Biochemist: The target is a MoaD/ThiS family protein from the TACK group.

Target sequence: MKEIKVRIYPDLKNVMVIEVNTLSVKEVLETLKDVLKLQGQYVIVKNGKILGDEEYISNHDEITLVPVIEGG

Starting binder: SAEERKRRMVRKLQRQLAKLQKQAERLERMIRELEKNDDDEEDEEIIQELKEALEELEEMIRFLENLIRNLEKEMAQQ

Predicted structure:
Amino acid sequence: MKEIKVRIYPDLKNVMVIEVNTLSVKEVLETLKDVLKLQGQYVIVKNGKILGDEEYISNHDEITLVPVIEGG
Amino acid sequence: SAEERKRRMVRKLQRQLAKLQKQAERLERMIRELEKNDDDEEDEEIIQELKEALEELEEMIRFLENLIRNLEKEMAQQ
Repeated sequence: MKEIKVRIYPDLKNVMVIEVNTLSVKEVLETLKDVLKLQGQYVIVKNGKILGDEEYISNHDEITLVPVIEGG
Repeated sequence: SAEERKRRMVRKLQRQLAKLQKQAERLERMIRELEKNDDDEEDEEIIQELKEALEELEEMIRFLENLIRNLEKEMAQQ
């Protein structure tokens, strides 16, 4: 079982520990939106950098979810 | 396009950053006025609360500055 630390911008002081089945950015985003009941679109930020859908997070990483404006 | 989404994201973050910077400036002014004009115990607690709120705003500002900087670097490399 894998765990990650998650914050949701702008609440940067509240760190949650969430269990995930995989570490791919795409699947972690889907899991977090479901578990945290988030509406809208989010990106994963790690160390100030937005991670693309095909990237991977490491076990025990700390990430931040940042809401985005959808294009179009 | 992906580039247009990044530009919109940067613009949104810059607007949020500007709002936070204005809020921080207001807090800084409030703190200075209270420190200058009063020396009672109740004002000291209010000043401490304002300083803690300012620290939180500064952390949010640093987060957005770093994210914007990294996005701008990515856009320049495309």

Structural biologist: All the structures and outcomes here come from computational prediction, with nothing measured in an assay.

Biochemist: What does K12Q/E56N/L67V do to the starting binder?

Structural biologist: The modelled interface improves greatly. On the binder's first helix, Lys12 only rests against target Ile69, whereas Gln12 also hydrogen-bonds to the backbone of target Pro67 and Ile69. On the second helix, the smaller Val67 keeps target Ile50 and trades Val45 for Gly48. Binder position 56 just grazes target Lys13 either way. An amide suits exposed backbone, so Gln12 may be responsible, but the substitutions aren't separated. All three carry forward in the best design so far, the incumbent.

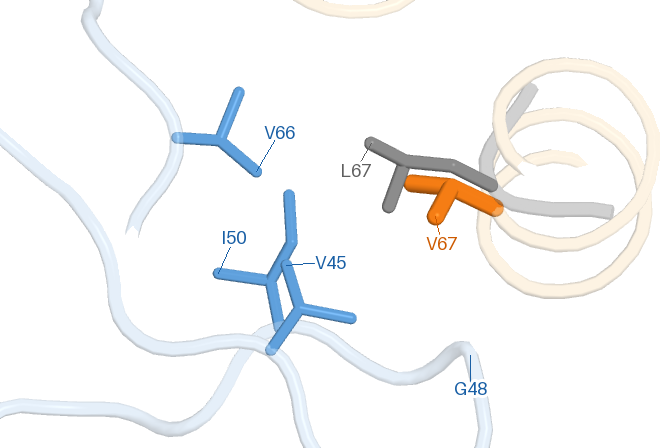
L67V beside target Val45, Gly48, Ile50 and Val66, with the old side chain gray, the new one orange and target residues blue. Here and below, any dashes link polar atoms that lie close in one sampled model; only those that persist from model to model count as bonds in the text.

Biochemist: How does M9F/Q12E/L64F compare with that incumbent?

Structural biologist: The modelled interface deteriorates sharply, and no reliable binding pose emerges. In the incumbent, binder Met9 touches target Val68, Leu64 touches target Tyr9, and Gln12 bonds to the target's backbone. Glutamate lacks glutamine's donor group, and either new ring might crowd its surroundings, but I can't single out a cause.

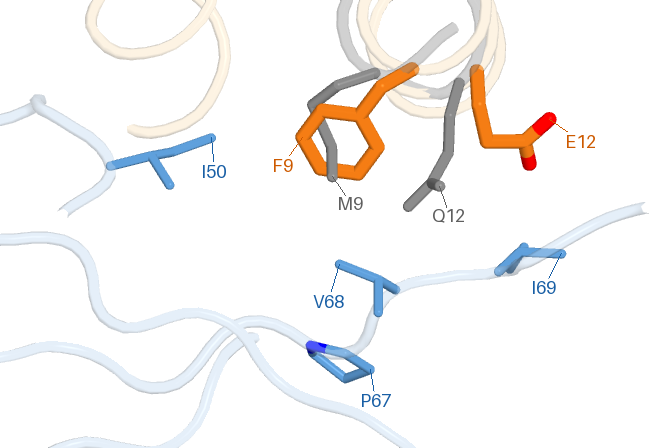
M9F and Q12E, laid onto the earlier design's pose, with target Ile50, Pro67, Val68 and Ile69.

Biochemist: And N56F/N70D/L71A, on the second helix?

Structural biologist: Again the modelled interface deteriorates badly, leaving the binder's placement uncertain. The incumbent's Asn70 lies against target Gly48 and Lys49, hydrogen-bonding to the Gly48 backbone, while its Leu71 covers target Ile50. Charging the former and trimming the latter could loosen the hold on that loop, though Phe56, replacing a residue at the fringe, may contribute too.

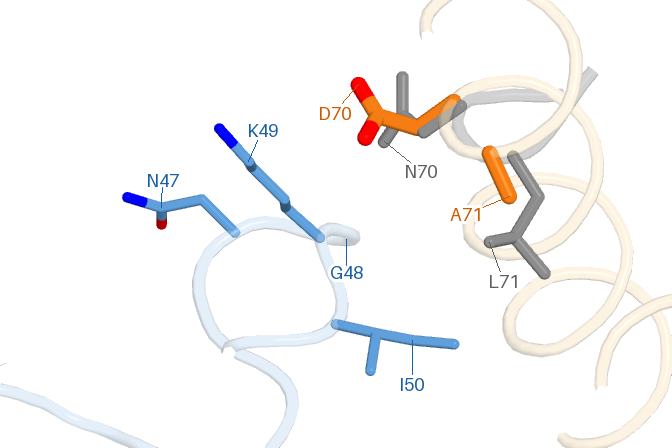
N70D and L71A near target Asn47, Gly48, Lys49 and Ile50.

Biochemist: What about F63L alone?

Structural biologist: It causes a large deterioration in the modelled interface. Binder Phe63 reaches across target Tyr9, Leu12, Val45, Thr64 and Val66. Leucine keeps Tyr9 and Leu12 but misses the strand residues. Binder Met60 and Val67 pick up target Leu12 and Val45, respectively, while Asn70 loses its packing against target Gly48. I infer that this patch needs the breadth of the ring as well as its hydrophobicity.

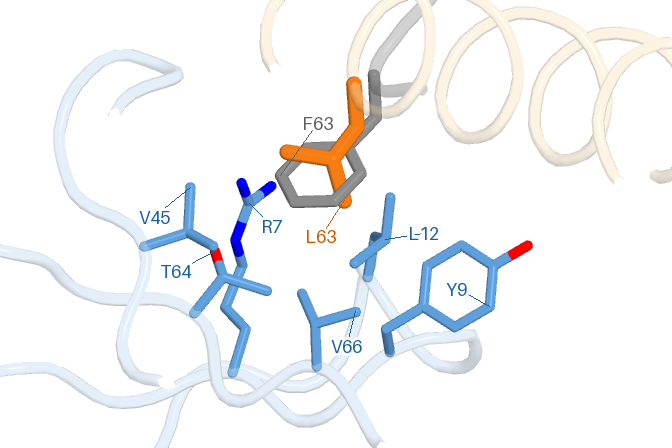
F63L among target Arg7, Tyr9, Leu12, Val45, Thr64 and Val66.

Biochemist: Where does E59M/L64M/N66D lead?

Structural biologist: The modelled interface stays about level, so the incumbent stands. Binder Met59 gives up glutamate's salt bridge to target Lys13 but lies against both Lys13 and Leu12. Binder Met64 meets target Tyr9 as leucine does, position 66 remains marginal, and Gln12 loses its packing on target Ile69. The salt bridge seems replaceable, perhaps because lysine's long stem also accepts a nonpolar partner.

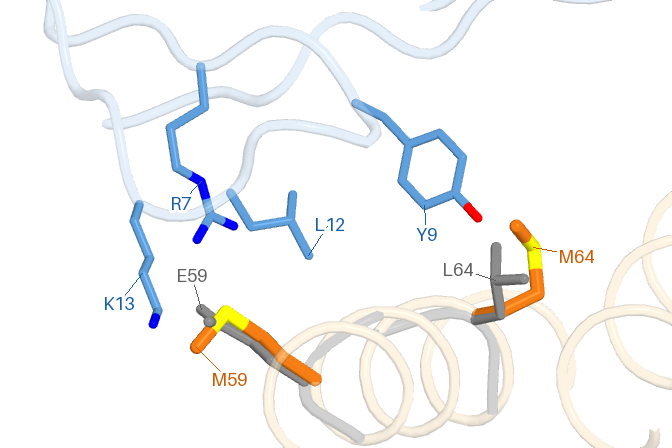
E59M and L64M with target Arg7, Tyr9, Leu12 and Lys13.

Biochemist: Take N56D/M60L/L71E next.

Structural biologist: There is no real change in the modelled interface. Binder Asp56 forms a salt bridge with target Lys13, and Leu60 adds target Leu12 to methionine's partners, Tyr9 and Pro10. Binder Glu71 still lies against target Ile50 and bonds to its backbone, while Glu74 pairs with target Lys49. Meanwhile, binder Gln12 shifts its packing from target Ile69 to Val68, and Glu59 leaves target Leu12. The new polar contacts may gain little over contact with water, and nothing is kept.

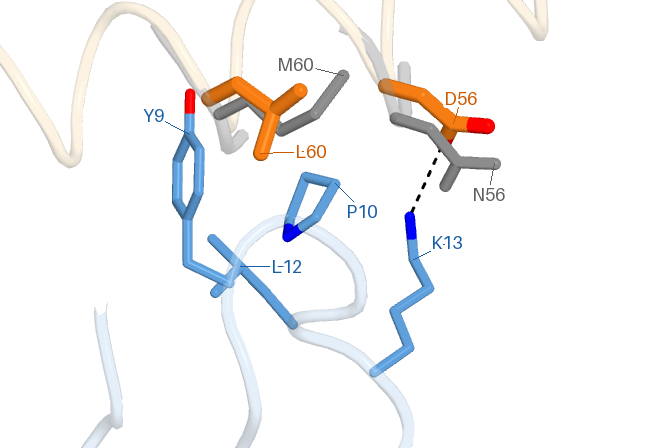
M60L and N56D beside target Tyr9, Pro10, Leu12 and Lys13.

Biochemist: What happens with E59Y?

Structural biologist: The modelled interface holds steady. Binder Tyr59 retains the contact with target Leu12 and exchanges the Lys13 salt bridge for a hydrogen bond to target Arg7. Binder Met60 slips off target Tyr9. It looks like an even trade, and Glu59 stays.

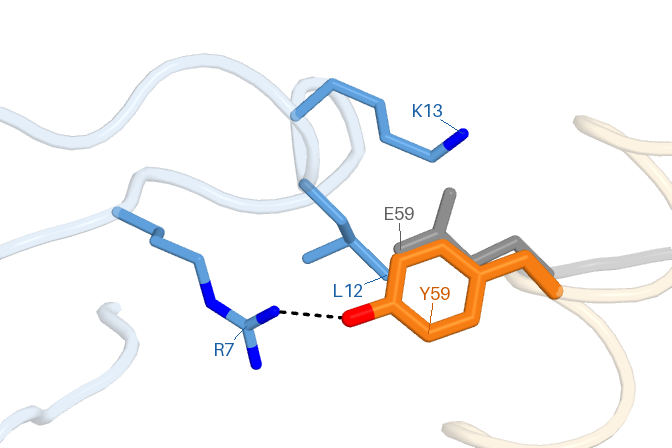
E59Y with target Arg7, Leu12 and Lys13.

Biochemist: And Q16L, on the first helix?

Structural biologist: It makes little difference to the modelled interface. Both side chains merely brush target Tyr9, so leucine probably has too little surface to bury. A backbone hydrogen bond appears between binder Met60 and target Tyr9, without evident benefit.

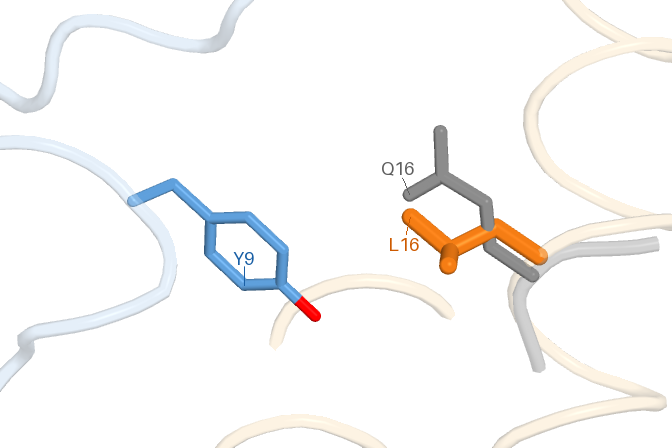
Q16L near target Tyr9.

Biochemist: How does L13F/E59L/N70T fare?

Structural biologist: The modelled interface improves, and this becomes the incumbent. Binder Leu13 has no consistent partner, but the longer Phe13 reaches Val66 on a target strand. Binder Leu59 rests against target Lys13, whose salt bridge passes from binder Glu59 to Glu55. Binder Thr70 stays against target Gly48 and Lys49 without asparagine's hydrogen bond, and Met9 leaves target Val68. The added nonpolar coverage is a plausible reason, although no substitution is isolated.

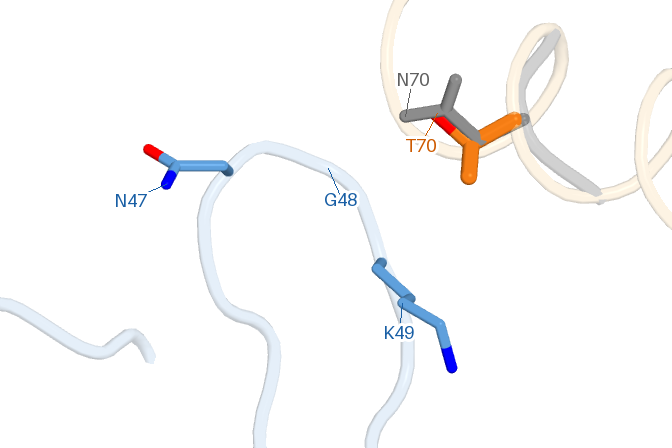
N70T beside target Asn47, Gly48 and Lys49.

Biochemist: What does R62A do to this incumbent?

Structural biologist: The modelled interface is essentially unchanged. Binder position 62 adjoins Phe63 in sequence, yet neither arginine nor alanine makes lasting contact with the target. Arg62 remains.

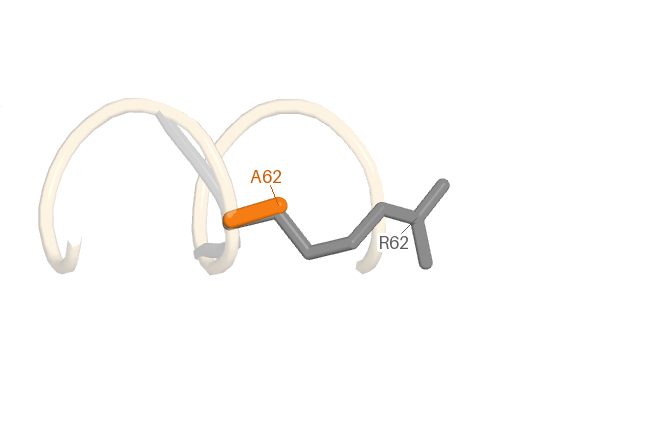
R62A, with no target residue close enough to be drawn.

Biochemist: And F13Q/F63M/V67L?

Structural biologist: A severe deterioration of the modelled interface follows, with no dependable pose. The binder loses both rings that touch target Val66, and Val67, beside target Gly48 and Ile50, grows bulkier. Given the result with F63L, I suspect the loss of Phe63, since flexible methionine lacks its flat face. The other substitutions could add to the damage.

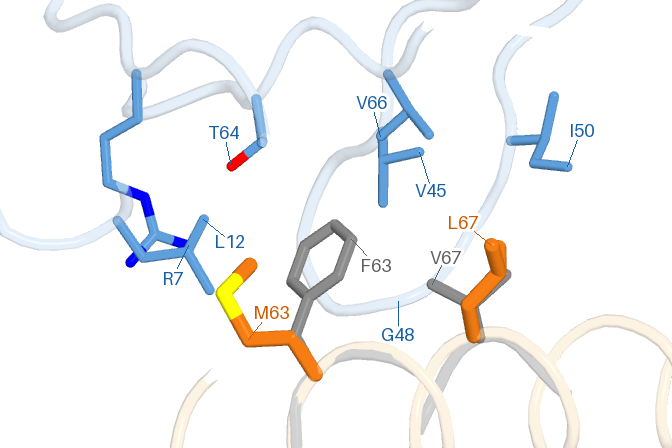
F63M and V67L, laid onto the earlier design's pose, with target Arg7, Leu12, Val45, Gly48, Ile50, Thr64 and Val66.

Biochemist: What comes of Q21E/L64N/R69D?

Structural biologist: The modelled interface neither improves nor deteriorates appreciably. Binder positions 21 and 69 stay clear of the target. Binder Asn64 hydrogen-bonds to target Tyr9 in place of leucine's packing, Met60 loses that tyrosine, and Gln12 picks up bonds to the backbone of target Pro67 and Ile69. With both a ring and a hydroxyl, tyrosine can apparently take either kind of neighbour. The incumbent is retained.

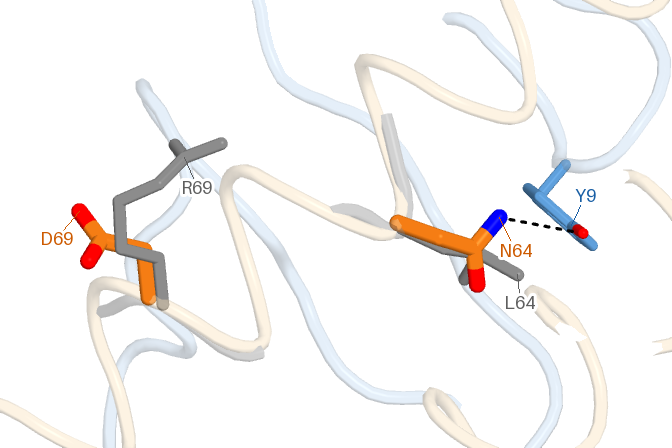
L64N and R69D with target Tyr9.

Biochemist: What about E52D?

Structural biologist: It leaves the modelled interface much as it is. Binder Glu52 has no regular partner, and aspartate, with the same charge, only skims target Lys13. It isn't adopted.

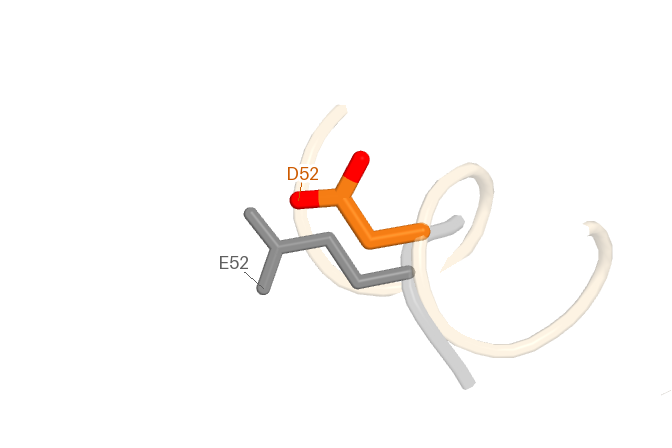
E52D, with no target residue near enough to show.

Biochemist: How does F63L/V67L/L71W turn out?

Structural biologist: Here the modelled interface plainly deteriorates. Binder Leu63 again misses target Val45, Thr64 and Val66. Binder Leu67 exchanges target Gly48 for Val45, and Trp71 fails to keep leucine's contact with target Ile50. On the first helix, Met9 moves from target Ile50 to Val68, Phe13 also reaches Val68, and Gln12 bonds to the target's Ile69 backbone. These may cushion the loss, which is milder than with F63L alone in the earlier incumbent.

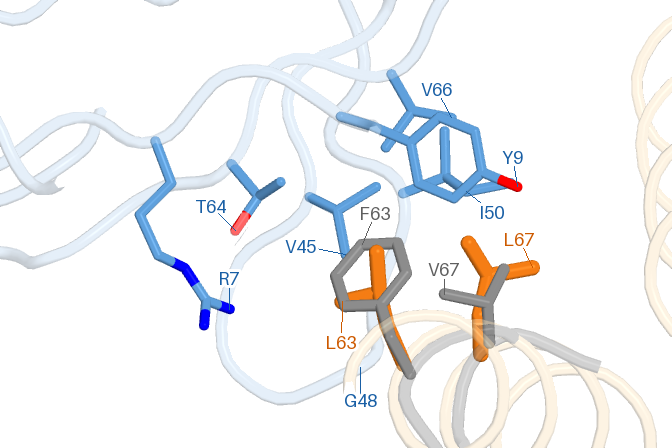
F63L and V67L among target Arg7, Tyr9, Val45, Gly48, Ile50, Thr64 and Val66.

Biochemist: And M9F on its own?

Structural biologist: The modelled interface improves, giving a new incumbent. Binder Met9 touches just target Ile50, while Phe9 spans Val43, Ile50, Val68 and Glu70. Nearby, binder Arg5 gains a salt bridge to target Glu70, Gln12 bonds to the target's Ile69 backbone, and Phe13 adds target Val68. The ring seems to fill a largely nonpolar patch that methionine leaves partly bare. This suggests that Q12E or L64F sinks the earlier M9F/Q12E/L64F trial, although the surrounding binder differs there.

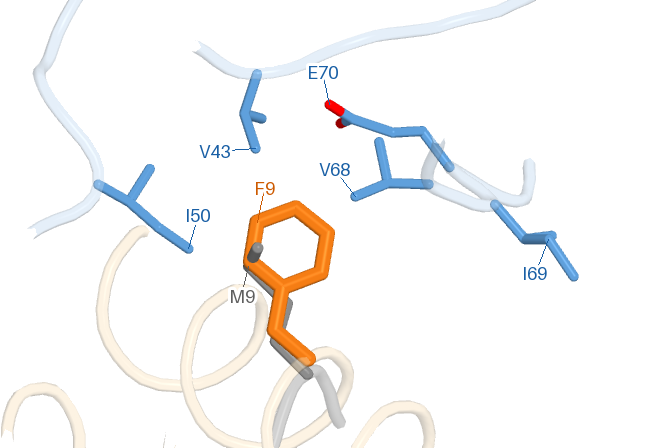
M9F with target Val43, Ile50, Val68, Ile69 and Glu70.

Biochemist: With Phe9 in place, what does L50V do?

Structural biologist: The modelled interface hardly moves. Binder position 50, on the second helix, doesn't engage the target as either leucine or valine, so Leu50 stays.

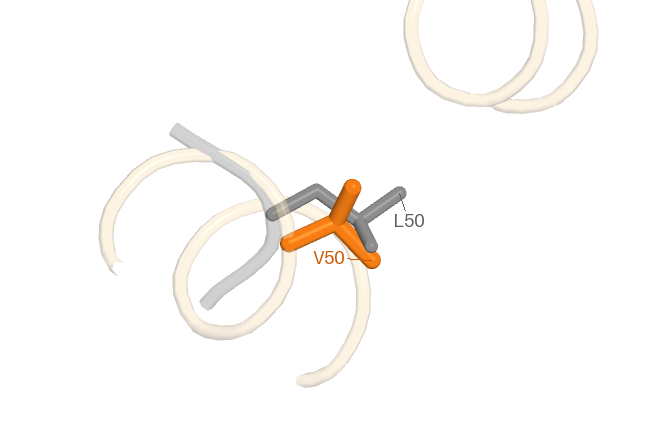
L50V, with no target residue within drawing range.

Biochemist: What is the effect of L64R/N66H/L71F?

Structural biologist: The modelled interface deteriorates drastically, and the prediction can't place the binder with confidence. In the incumbent, Leu64 meets target Tyr9, Asn66 skirts target Asn47 and Gly48, and Leu71 covers target Ile50. Position 64 tolerates methionine and asparagine in other trials, but arginine may be too long or its charge hard to bury. A ring at 71 may also fit poorly, as tryptophan hints. Neither explanation is isolated, and His66 can't be excluded.

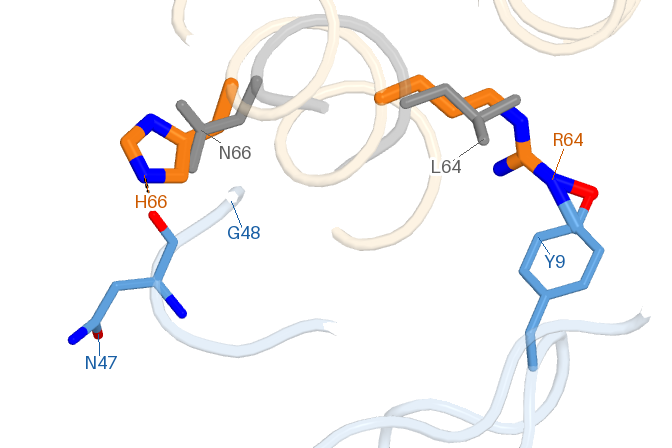
N66H and L64R near target Tyr9, Asn47 and Gly48.

Biochemist: And E35D?

Structural biologist: No meaningful change shows in the modelled interface. Binder position 35, late in the first helix, is away from the target with either acid, and the incumbent stands.

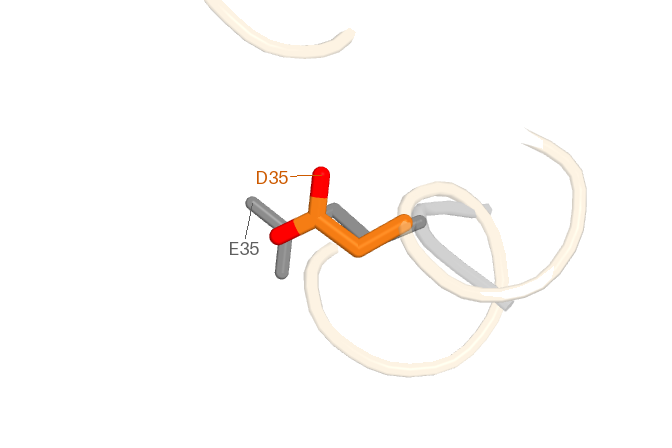
E35D, with no target residue close enough to appear.

Biochemist: What does E52D do now that the binder carries Phe9?

Structural biologist: Once more the modelled interface is about the same. This time neither glutamate nor aspartate holds a contact with the target, and Glu52 is kept.

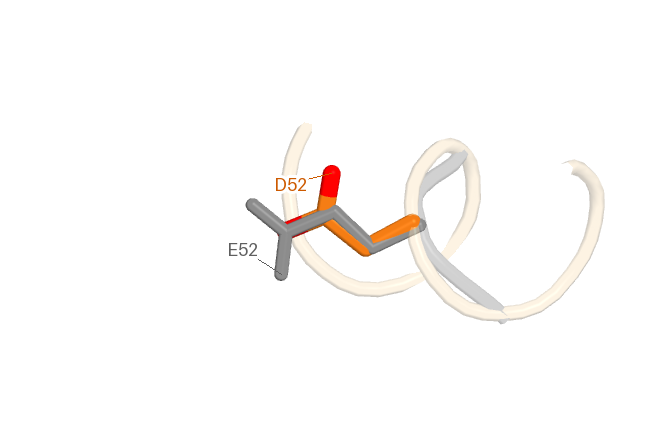
E52D, with no neighbouring target residue to draw.

Biochemist: Which design is best overall?

Structural biologist: The incumbent carrying M9F/K12Q/L13F/E56N/E59L/L67V/N70T. Its modelled interface is confidently predicted and greatly improved over the start.

Its sequence: SAEERKRRFVRQFQRQLAKLQKQAERLERMIRELEKNDDDEEDEEIIQELKEALENLELMIRFLENVIRTLEKEMAQQ

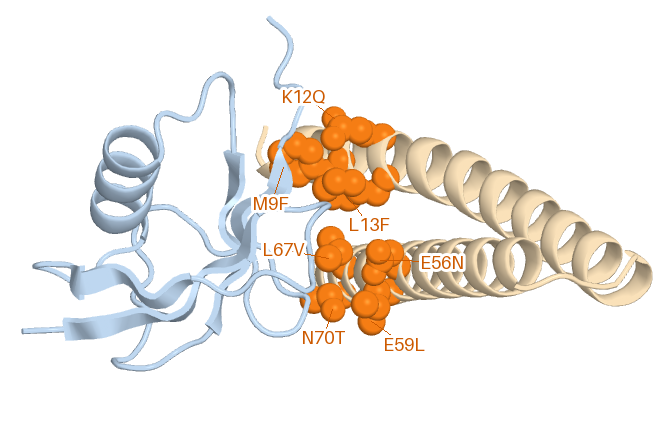
The whole final complex, with the target pale blue, the binder pale orange and side chains that differ from the start as orange spheres.

Biochemist: So what does this target want from a binder?

Structural biologist: The predictions favor aromatic rings over the nonpolar face of its strands and adjoining loops. The clearest cases are binder Phe63, across target Tyr9, Leu12, Val45, Thr64 and Val66, and binder Phe9, across target Val43, Ile50, Val68 and Glu70. Binder Phe13 on target Val66 and Val68, and Gln12 bonding to the target's Ile69 backbone, also look useful, though each arrives as part of a group.

Around that core, the favored design uses modestly sized side chains: binder Met60 and Leu64 at target Tyr9, Leu59 at target Lys13, and Val67, Thr70 and Leu71 along the target's Gly48 to Ile50 loop. Positions 59, 60 and 64 allow some variety. At the rim, binder Arg5, Glu55 and Glu74 pair with target Glu70, Lys13 and Lys49, respectively, but extra salt bridges don't reliably help.

Above all, the predictions argue against giving up the ring at binder position 63. More tentatively, since these occur only in combinations, they disfavor an acid at 12 or 70, phenylalanine or arginine at 64, and alanine or an aromatic residue at 71. Substitutions at binder positions away from the target offer no predicted gain in binding.